The starting design is a 113-residue nanobody that sits against a TIGR01244 family protein from Tardibacter chloracetimidivorans, with its three CDR loops spread across a short loop and a neighbouring helical surface of the target.

Target sequence: MFKKLDEKTFVAGQIAPADLAEARTTGITLVINNRPDGEAPGQPGGSEIEAAARAAGMDYAAIPVSGGFSMEQVEAMRTALESADGPVLAFCRSGTRSTNLWSLARASMGDSPQSLSEKAAAQGYDLSPLMGALTQLSSKS

Starting nanobody: DVQLVESGGGLVQPGGSLRLSCAASESISEYLFMAWYRQGPGEQRELVAVISDDGGANYADSVKGRFTISRDNAKNMVYLLMSNLRPEDTAVYYCNRLLAEPWGQGTQVTVSS

Here is the predicted structure of the unmutated complex.
């Protein structure tokens, strides 16, 4: 199930190759994998997801998040969101890392922390642990 | 995995000061945010302060004006200078990369007359 954060971005928990046809029908143009390979037994490999995404006519990027957030991850996410021709689907294990990274990237582009928190909460994601960081990023843009 | 060792806690009188230190086992310069959290008796762990890689900081309302977070990327250190301490600041204090696991042992701060 794809959860819509804003007009540009959907998030989900772990997807399977079979889900990519539906993602294309939803209008997704780019799949972003925020989950490192090998986190769980039976986890689809990133290369399998990439192949399925491209076969369905979508682009693919991997921005794995496993422990804290780096400047490189936030910049990569920002670039992916800015460069995509249409809606983006970002996924990890539960969607939480993808939502957190989306919020950091959007804040770095100037979005207000309150607006980001409301959008995430509407989909069941709690940004309260990030509000100080989001404030810092949005004040610099 | 990054290991984080907190130190500098202790028993202090109300109005006193302490400086907490956090030593990381590897370079922290790549992490955009480092943070201090605390967990009081019977409470959930809460974010106290966050600092970005370029030194910008944000604080919980309960500690604004009294606490100062800093980081020294060259030494792989994060600090929390606590001033004008109050009994409600009593807690185990933890440092970490923002939203990361695992947690270190923490350092106990007790503010009591």
């Amino acid at each position: 199930m794809f959860k819509k954060l804003d007009e540009k971005t959907f998030v989900a928990g772990q997807i399977a190759p079979a889900d990519l046809a539906e993602a294309r029908t939803t209008g997704i143009t780019l799949v972003i994998n925020n989950r490192p390979d090998g986190e769980a037994p039976g986890q689809p490999g990133g290369s399998e997801i990439e192949a399925a995404a491209r076969a369905a006519g979508m682009d693919y990027a991997a921005i794995p998040v496993s422990g804290g957030f780096s400047m490189e991850q936030v910049e990569a996410m920002r670039t992916a969101l800015e460069s995509a021709d249409g809606p983006v689907l970002a996924f990890c294990r539960s969607g939480t890392r993808s939502t957190n990274l989306w919020s950091l990237a959007r804040a770095s582009m100037g979005d207000s922390p309150q607006s980001l928190s409301e959008k995430a909460a509407a989909q069941g994601y709690d940004l309260s642990p990030l509000m100080g960081a989001l404030t810092q990023l949005s004040s610099k843009s | 995995d990054v290991q984080l060792v907190e130190s500098g806690g202790g028993l202090v009188q109300p109005g006193g000061s302490l400086r907490l230190s956090c030593a990381a086992s590897e370079s922290i310069s790549e992490y955009l945010f480092m943070a201090w959290y605390r967990q009081g008796p019977g409470e959930q762990r809460e974010l106290v302060a966050v600092i970005s890689d370029d030194g910008g900081a944000n604080y919980a309302d309960s500690v604004k004006g009294r606490f100062t977070i800093s980081r020294d990327n060259a030494k792989n250190m994060v600090y929390l200078l606590m001033s004008n301490l109050r009994p409600e600041d009593t807690a185990v204090y933890y440092c970490n990369r923002l939203l990361a696991e695992p947690w270190g042992q923490g350092t106990q701060v007790t503010v009591s007359s």

Residues are numbered sequentially along each chain, not by an antibody scheme. In CDR1, L32 makes a backbone-to-backbone hydrogen bond with target F69, and F33 rests on target A133 and L137. CDR2 follows the target helix from G132 to K140, where binder D54 forms a salt bridge. In CDR3, L98 and L99 meet target L130, while A100 lies against target G67. All structures here are computed, and every change in binding is a prediction drawn from a model's assessment of the interface, with nothing measured.

Each candidate is made from the best design so far, called the reference, and compared with it.

What does E30P+G56R do to the starting design? Predicted binding stays about the same, so neither mutation is kept. Position 30 in CDR1 only grazes the target as either glutamate or proline. In CDR2, arginine reaches much farther than glycine, lying against target Q136 and K140 and hydrogen bonding to Q136 and S139. Binder S52 and N58 also gain hydrogen bonds to target Q136, while A57 loses its own. Extra contacts need not add up to a gain.

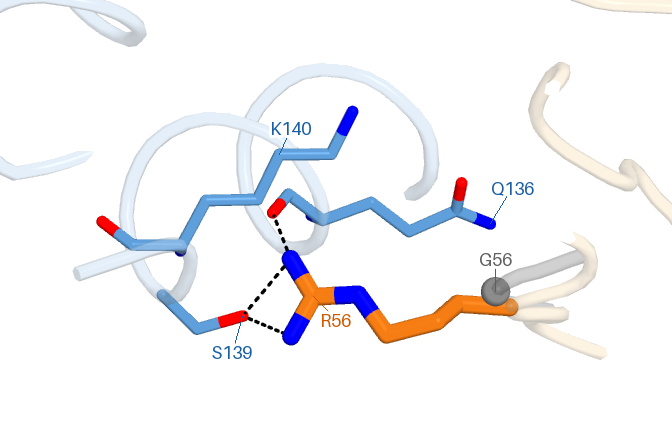
G56R beside target Q136, S139 and K140, with the old side chain in gray, the new one in orange and target residues in blue. In every panel, a dashed line is a polar contact in that particular model; some don't hold up in repeat predictions, and the text doesn't count them.

How does N58T fare in CDR2? This candidate is predicted to bind much more tightly and becomes the reference. Asparagine touches target G132; threonine keeps that contact and adds both packing and a hydrogen bond with target Q136. Its compact, branched side chain may suit the helix surface well enough to outweigh two losses, the contact of V50 with target G132 and the backbone hydrogen bond of A57 to target Q136.

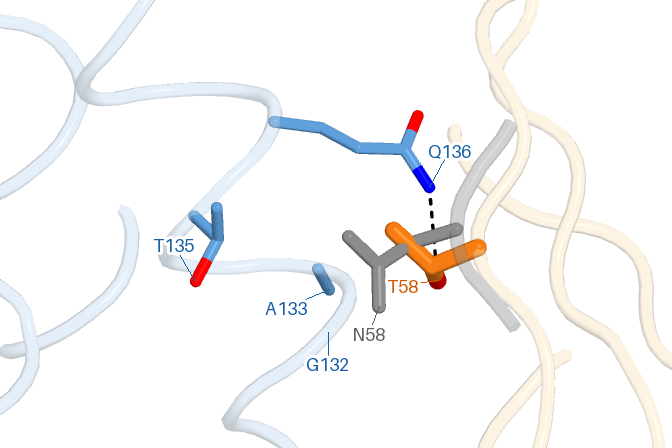
N58T with target G132, A133, T135 and Q136.

What happens with R97H in CDR3? Binding is predicted to be much weaker, and arginine stays. The side chain's contact shifts from target G67 to G68, while framework Y37 gains contacts with target P129 and V50 with target A133. Glycines leave the target backbone exposed, and a long, flexible arginine may follow that surface better than a short ring.

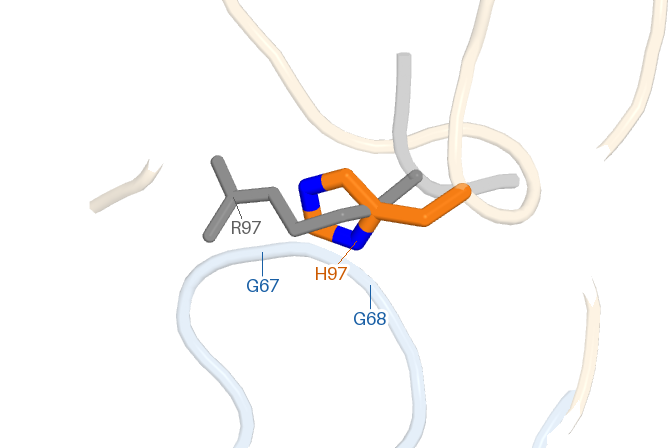
R97H next to target G67 and G68.

What about the pair L32E+R97Y? It is predicted to bind far more weakly and is set aside. Glutamate still touches target M71 but loses leucine's contacts with target S70 and L137, along with the backbone hydrogen bond to F69. Tyrosine at 97 meets target G68 instead of G67. A charge among nonpolar side chains is plausibly costly, though this candidate cannot separate the two effects.

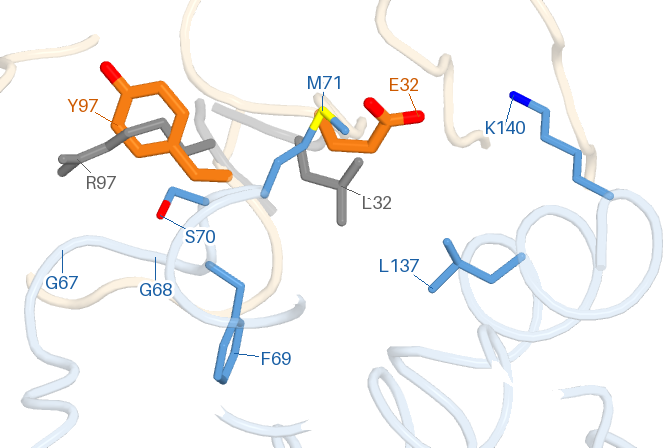
L32E+R97Y with the target loop from G67 to F69, and target S70, M71, L137 and K140.

Does L98I make a difference in CDR3? The prediction is much weaker binding, so leucine remains. Both isomers lie against target L130, and binder R97 and L99 even add contacts, with target G68 and N100 respectively. The contacts do not explain the loss, although branching nearer the backbone could strain the fit.

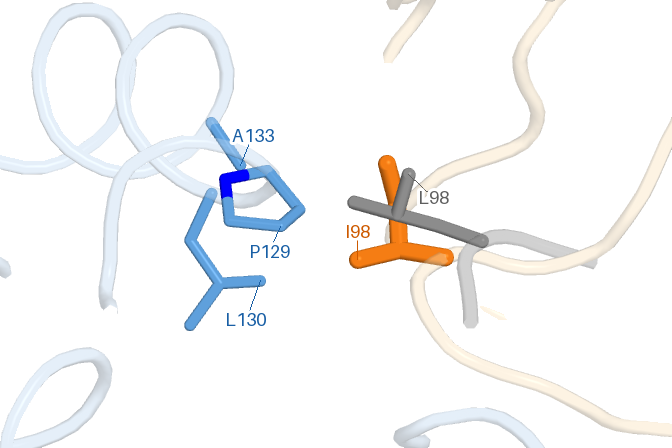
L98I among target P129, L130 and A133.

What follows from reversing a CDR2 charge with D54R? The candidate is predicted to bind more weakly and is dropped. Aspartate forms a salt bridge with target K140, whereas arginine puts a second positive charge near that lysine. Trading attraction for repulsion is the likely cause; binder L32 also loses touch with target S70.

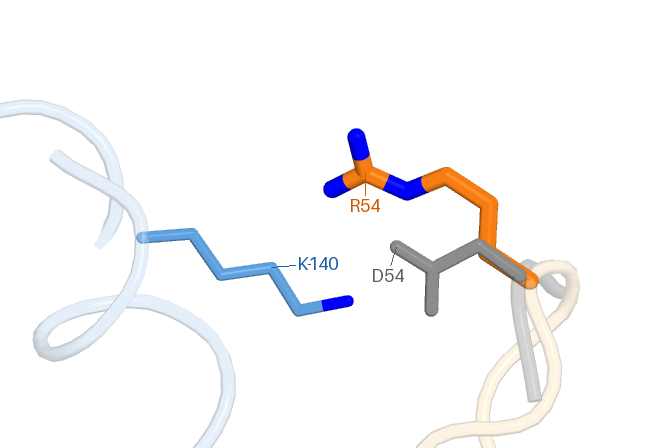
D54R beside target K140.

How does removing a side chain with R97G play out? Much weaker binding is predicted, and the reference stands. Glycine only skims target G67, G68 and F69. Binder V2, Y31 and Y37 pick up contacts, but L32, T58 and L98 lose theirs with target L137, G132 and L130 respectively. Losses in all three CDRs suggest that arginine helps set how the whole nanobody sits.

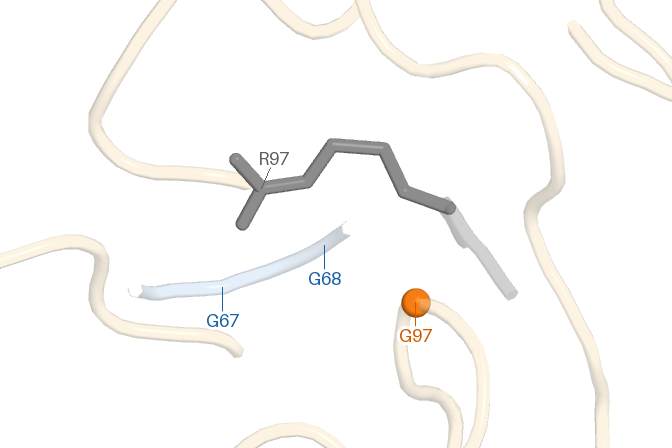
R97G with target G67 and G68.

What does F33K do in CDR1? This candidate is predicted to bind far more weakly and is discarded. Phenylalanine covers target A133 and L137, a nonpolar patch that would offer a buried lysine little compensation for leaving water. The variant cannot be placed reliably on the target, so its new contacts are unknown.

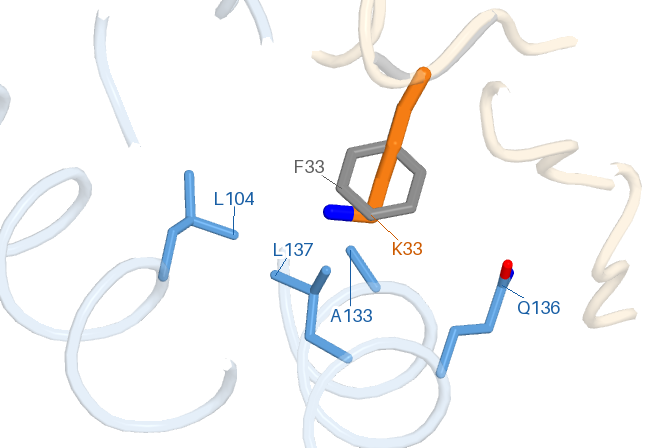
F33K laid onto the earlier design's pose, with target L104, A133, Q136 and L137.

And R97Y on its own? It is predicted to bind much more weakly, so R97 is retained. Tyrosine again touches target G68 in place of G67; binder V50 gains target A133, while L32 loses target L137. This mutation is therefore enough for a large predicted loss without L32E, whose separate cost remains unknown.

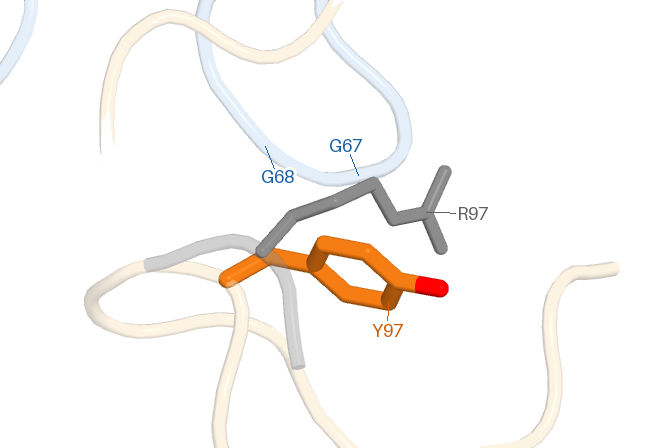
R97Y alongside target G67 and G68.

Where does F33M lead? Predicted binding is far weaker, and phenylalanine stays. No dependable bound arrangement emerges to show what methionine touches. Since methionine is also nonpolar, target A133 and L137 seem to need more than a greasy partner, perhaps the broad, rigid face of a ring.

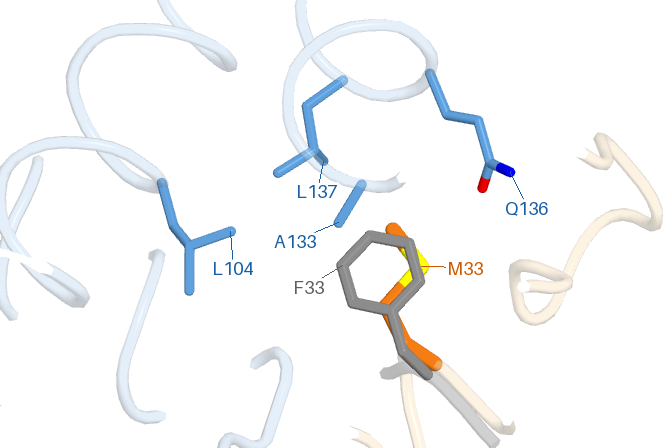
F33M with target L104, A133, Q136 and L137.

What is the effect of S52Q in CDR2? The candidate is predicted to bind more weakly and is not kept. In the reference, serine hydrogen bonds to target Q136, while the longer glutamine bonds to target K140 instead. One bond replaces another, so the partner, or the fit of a small side chain, may be what matters.

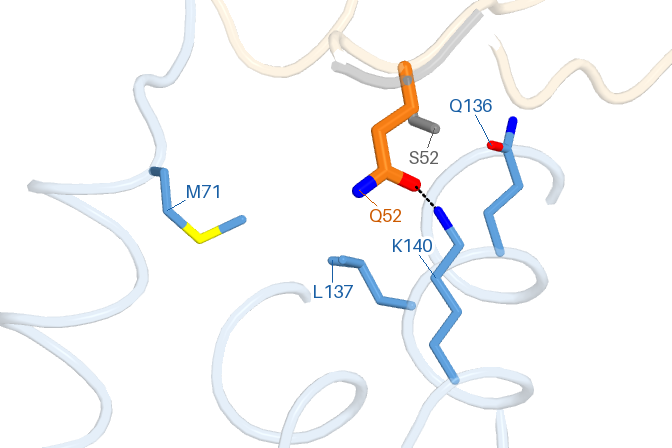
S52Q near target M71, Q136, L137 and K140.

How does F33Q compare with the reference? It is predicted to bind much more weakly and goes no further. Glutamine puts a neutral, polar amide where the ring meets target A133 and L137, and the resulting placement is too uncertain to describe. Charged, nonpolar and polar replacements all share the loss of the aromatic ring, which is the simplest explanation.

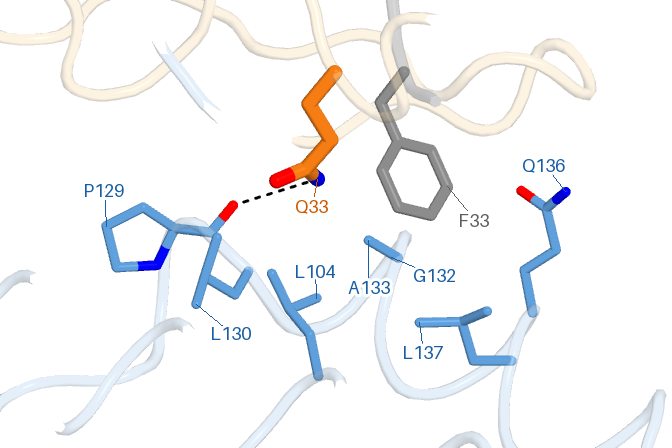
F33Q amid target residues including L104, L130, A133, Q136 and L137.

What comes of D54W? This candidate is predicted to bind more tightly, and the reference now carries D54W+N58T. The salt bridge to target K140 disappears, and tryptophan spreads over target Q136, L137 and K140. A large ring can lie along the hydrocarbon part of a lysine without the repulsion that arginine brings, and that packing appears to be worth more than the charge pair.

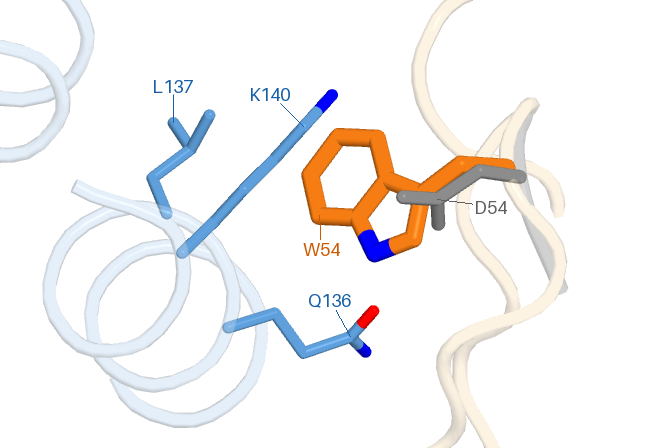
D54W with target Q136, L137 and K140.

What if T58N restores the original residue in this background? Weaker binding is predicted, so threonine is kept. Here both residues touch target G132 and Q136 and hydrogen bond to Q136, so their own contacts do not explain the difference. Binder V50 does lose a backbone hydrogen bond to target Q136, hinting that threonine helps seat the neighbouring strand.

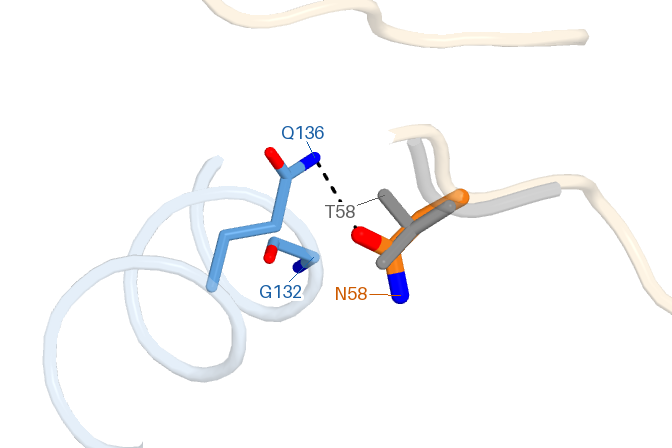
T58N beside target G132 and Q136.

Does E30M matter in CDR1? The candidate is predicted to bind about as tightly as the reference, which is left as it is. Glutamate and methionine both merely brush target F69, S70 and M71. This position on the rim seems largely indifferent to losing its charge.

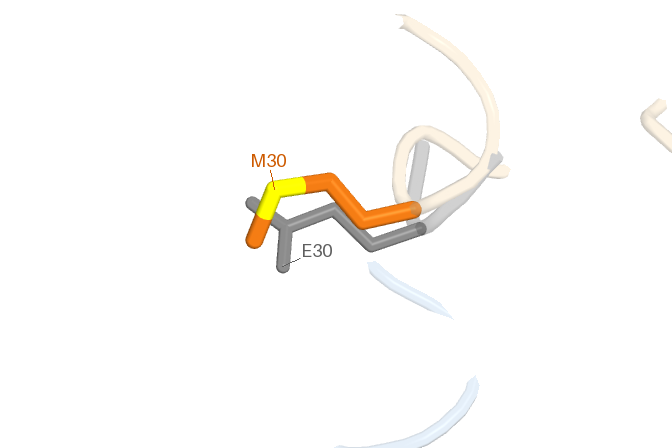
E30M, with no target residue close enough to be drawn.

What does the combination E30M+A100S do? It is predicted to bind more weakly and is not adopted. Methionine again stays at the rim. Serine in CDR3 keeps alanine's contact with target G67 and adds a hydrogen bond to the backbone of target G68. Because E30M alone changes little, the loss points to serine in this setting, although its contacts give no clear reason.

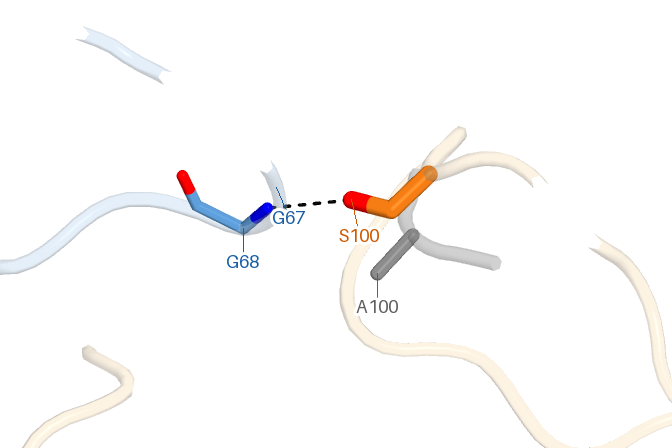
A100S next to target G67 and G68.

How does L99A+A100S turn out? The pair is predicted to bind much more tightly, and both mutations join the reference. Alanine at 99 keeps target P129 but gives up target L130, while serine again touches target G67 and bonds to the G68 backbone. Binder Y31 now meets target G68, and Y37 rests on target P129 and hydrogen bonds to its backbone. Trimming the leucine may let the nanobody settle closer, but L99A is never tried alone, so the gain belongs to the pair.

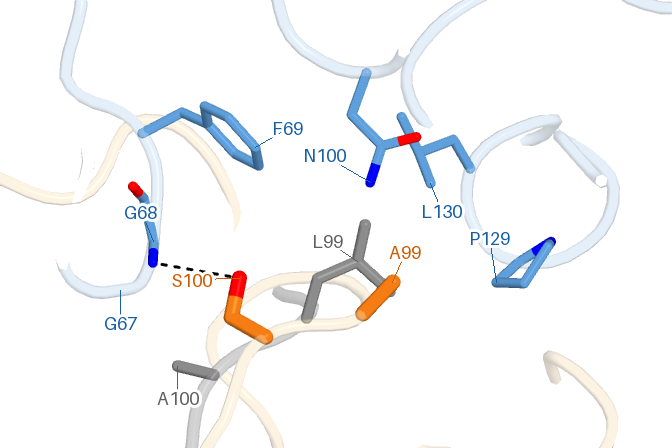
L99A+A100S with target G67, G68, F69, N100, P129 and L130.

What happens when CDR1 takes Y31L+F33M? Far weaker binding is predicted, and neither mutation is kept. In the reference, Y31 touches target G68, and F33 covers target A133, Q136 and L137. The variant has no trustworthy placement to compare with these. F33M alone causes a large predicted loss in an earlier background and could account for this one, leaving the effect of Y31L unresolved.

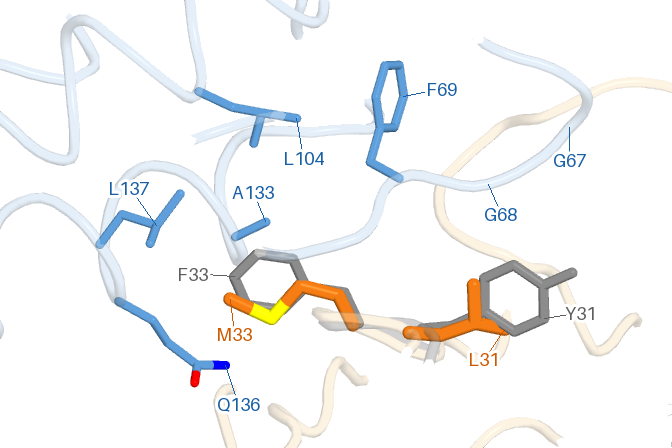
Y31L+F33M with target G67, G68, F69, L104, A133, Q136 and L137.

The best design overall carries D54W+N58T+L99A+A100S. It is predicted to bind much more tightly than the starting nanobody, and its interface is modelled with confidence.

Final nanobody: DVQLVESGGGLVQPGGSLRLSCAASESISEYLFMAWYRQGPGEQRELVAVISDWGGATYADSVKGRFTISRDNAKNMVYLLMSNLRPEDTAVYYCNRLASEPWGQGTQVTVSS

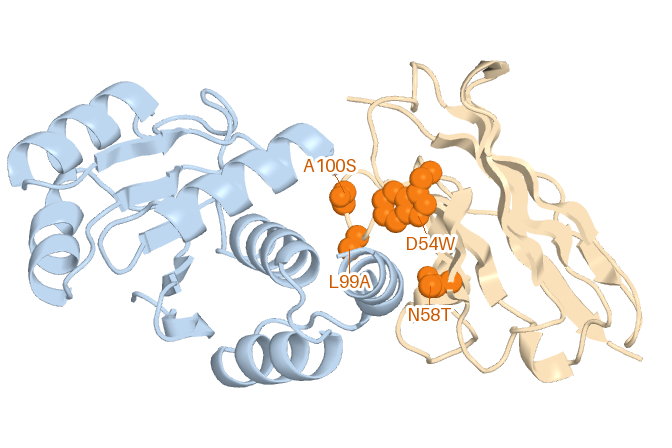
The whole final complex, with the target in pale blue, the binder in pale orange and the side chains that differ from the start as orange spheres.

Along the target helix, the predictions favor aromatic packing flanked by small hydrogen-bonding side chains. Binder F33 covers target A133 and L137, and W54 extends that cover to target K140. Serine at 52 and threonine at 58 both bond to target Q136. Nearby, leucine at 98 fits among target F69, L104, L130 and A133.

At the target's glycine-rich loop, they favor hydrogen bonds to exposed backbone: from binder R97 to target G67, from S100 to target G68, and between the backbones of L32 and target F69. Serine at 100 is favored only in company with a small alanine at 99, a pairing that also brings Y37 onto target P129.

The predictions argue against flexible replacements for the ring at binder position 33, rings or glycine at 97, isoleucine at 98, a longer amide at 52, and a positive charge at 54 facing target K140. Position 30 tolerates change but offers no evident gain, and an added hydrogen bond seems to help only when the surrounding residues fit as well.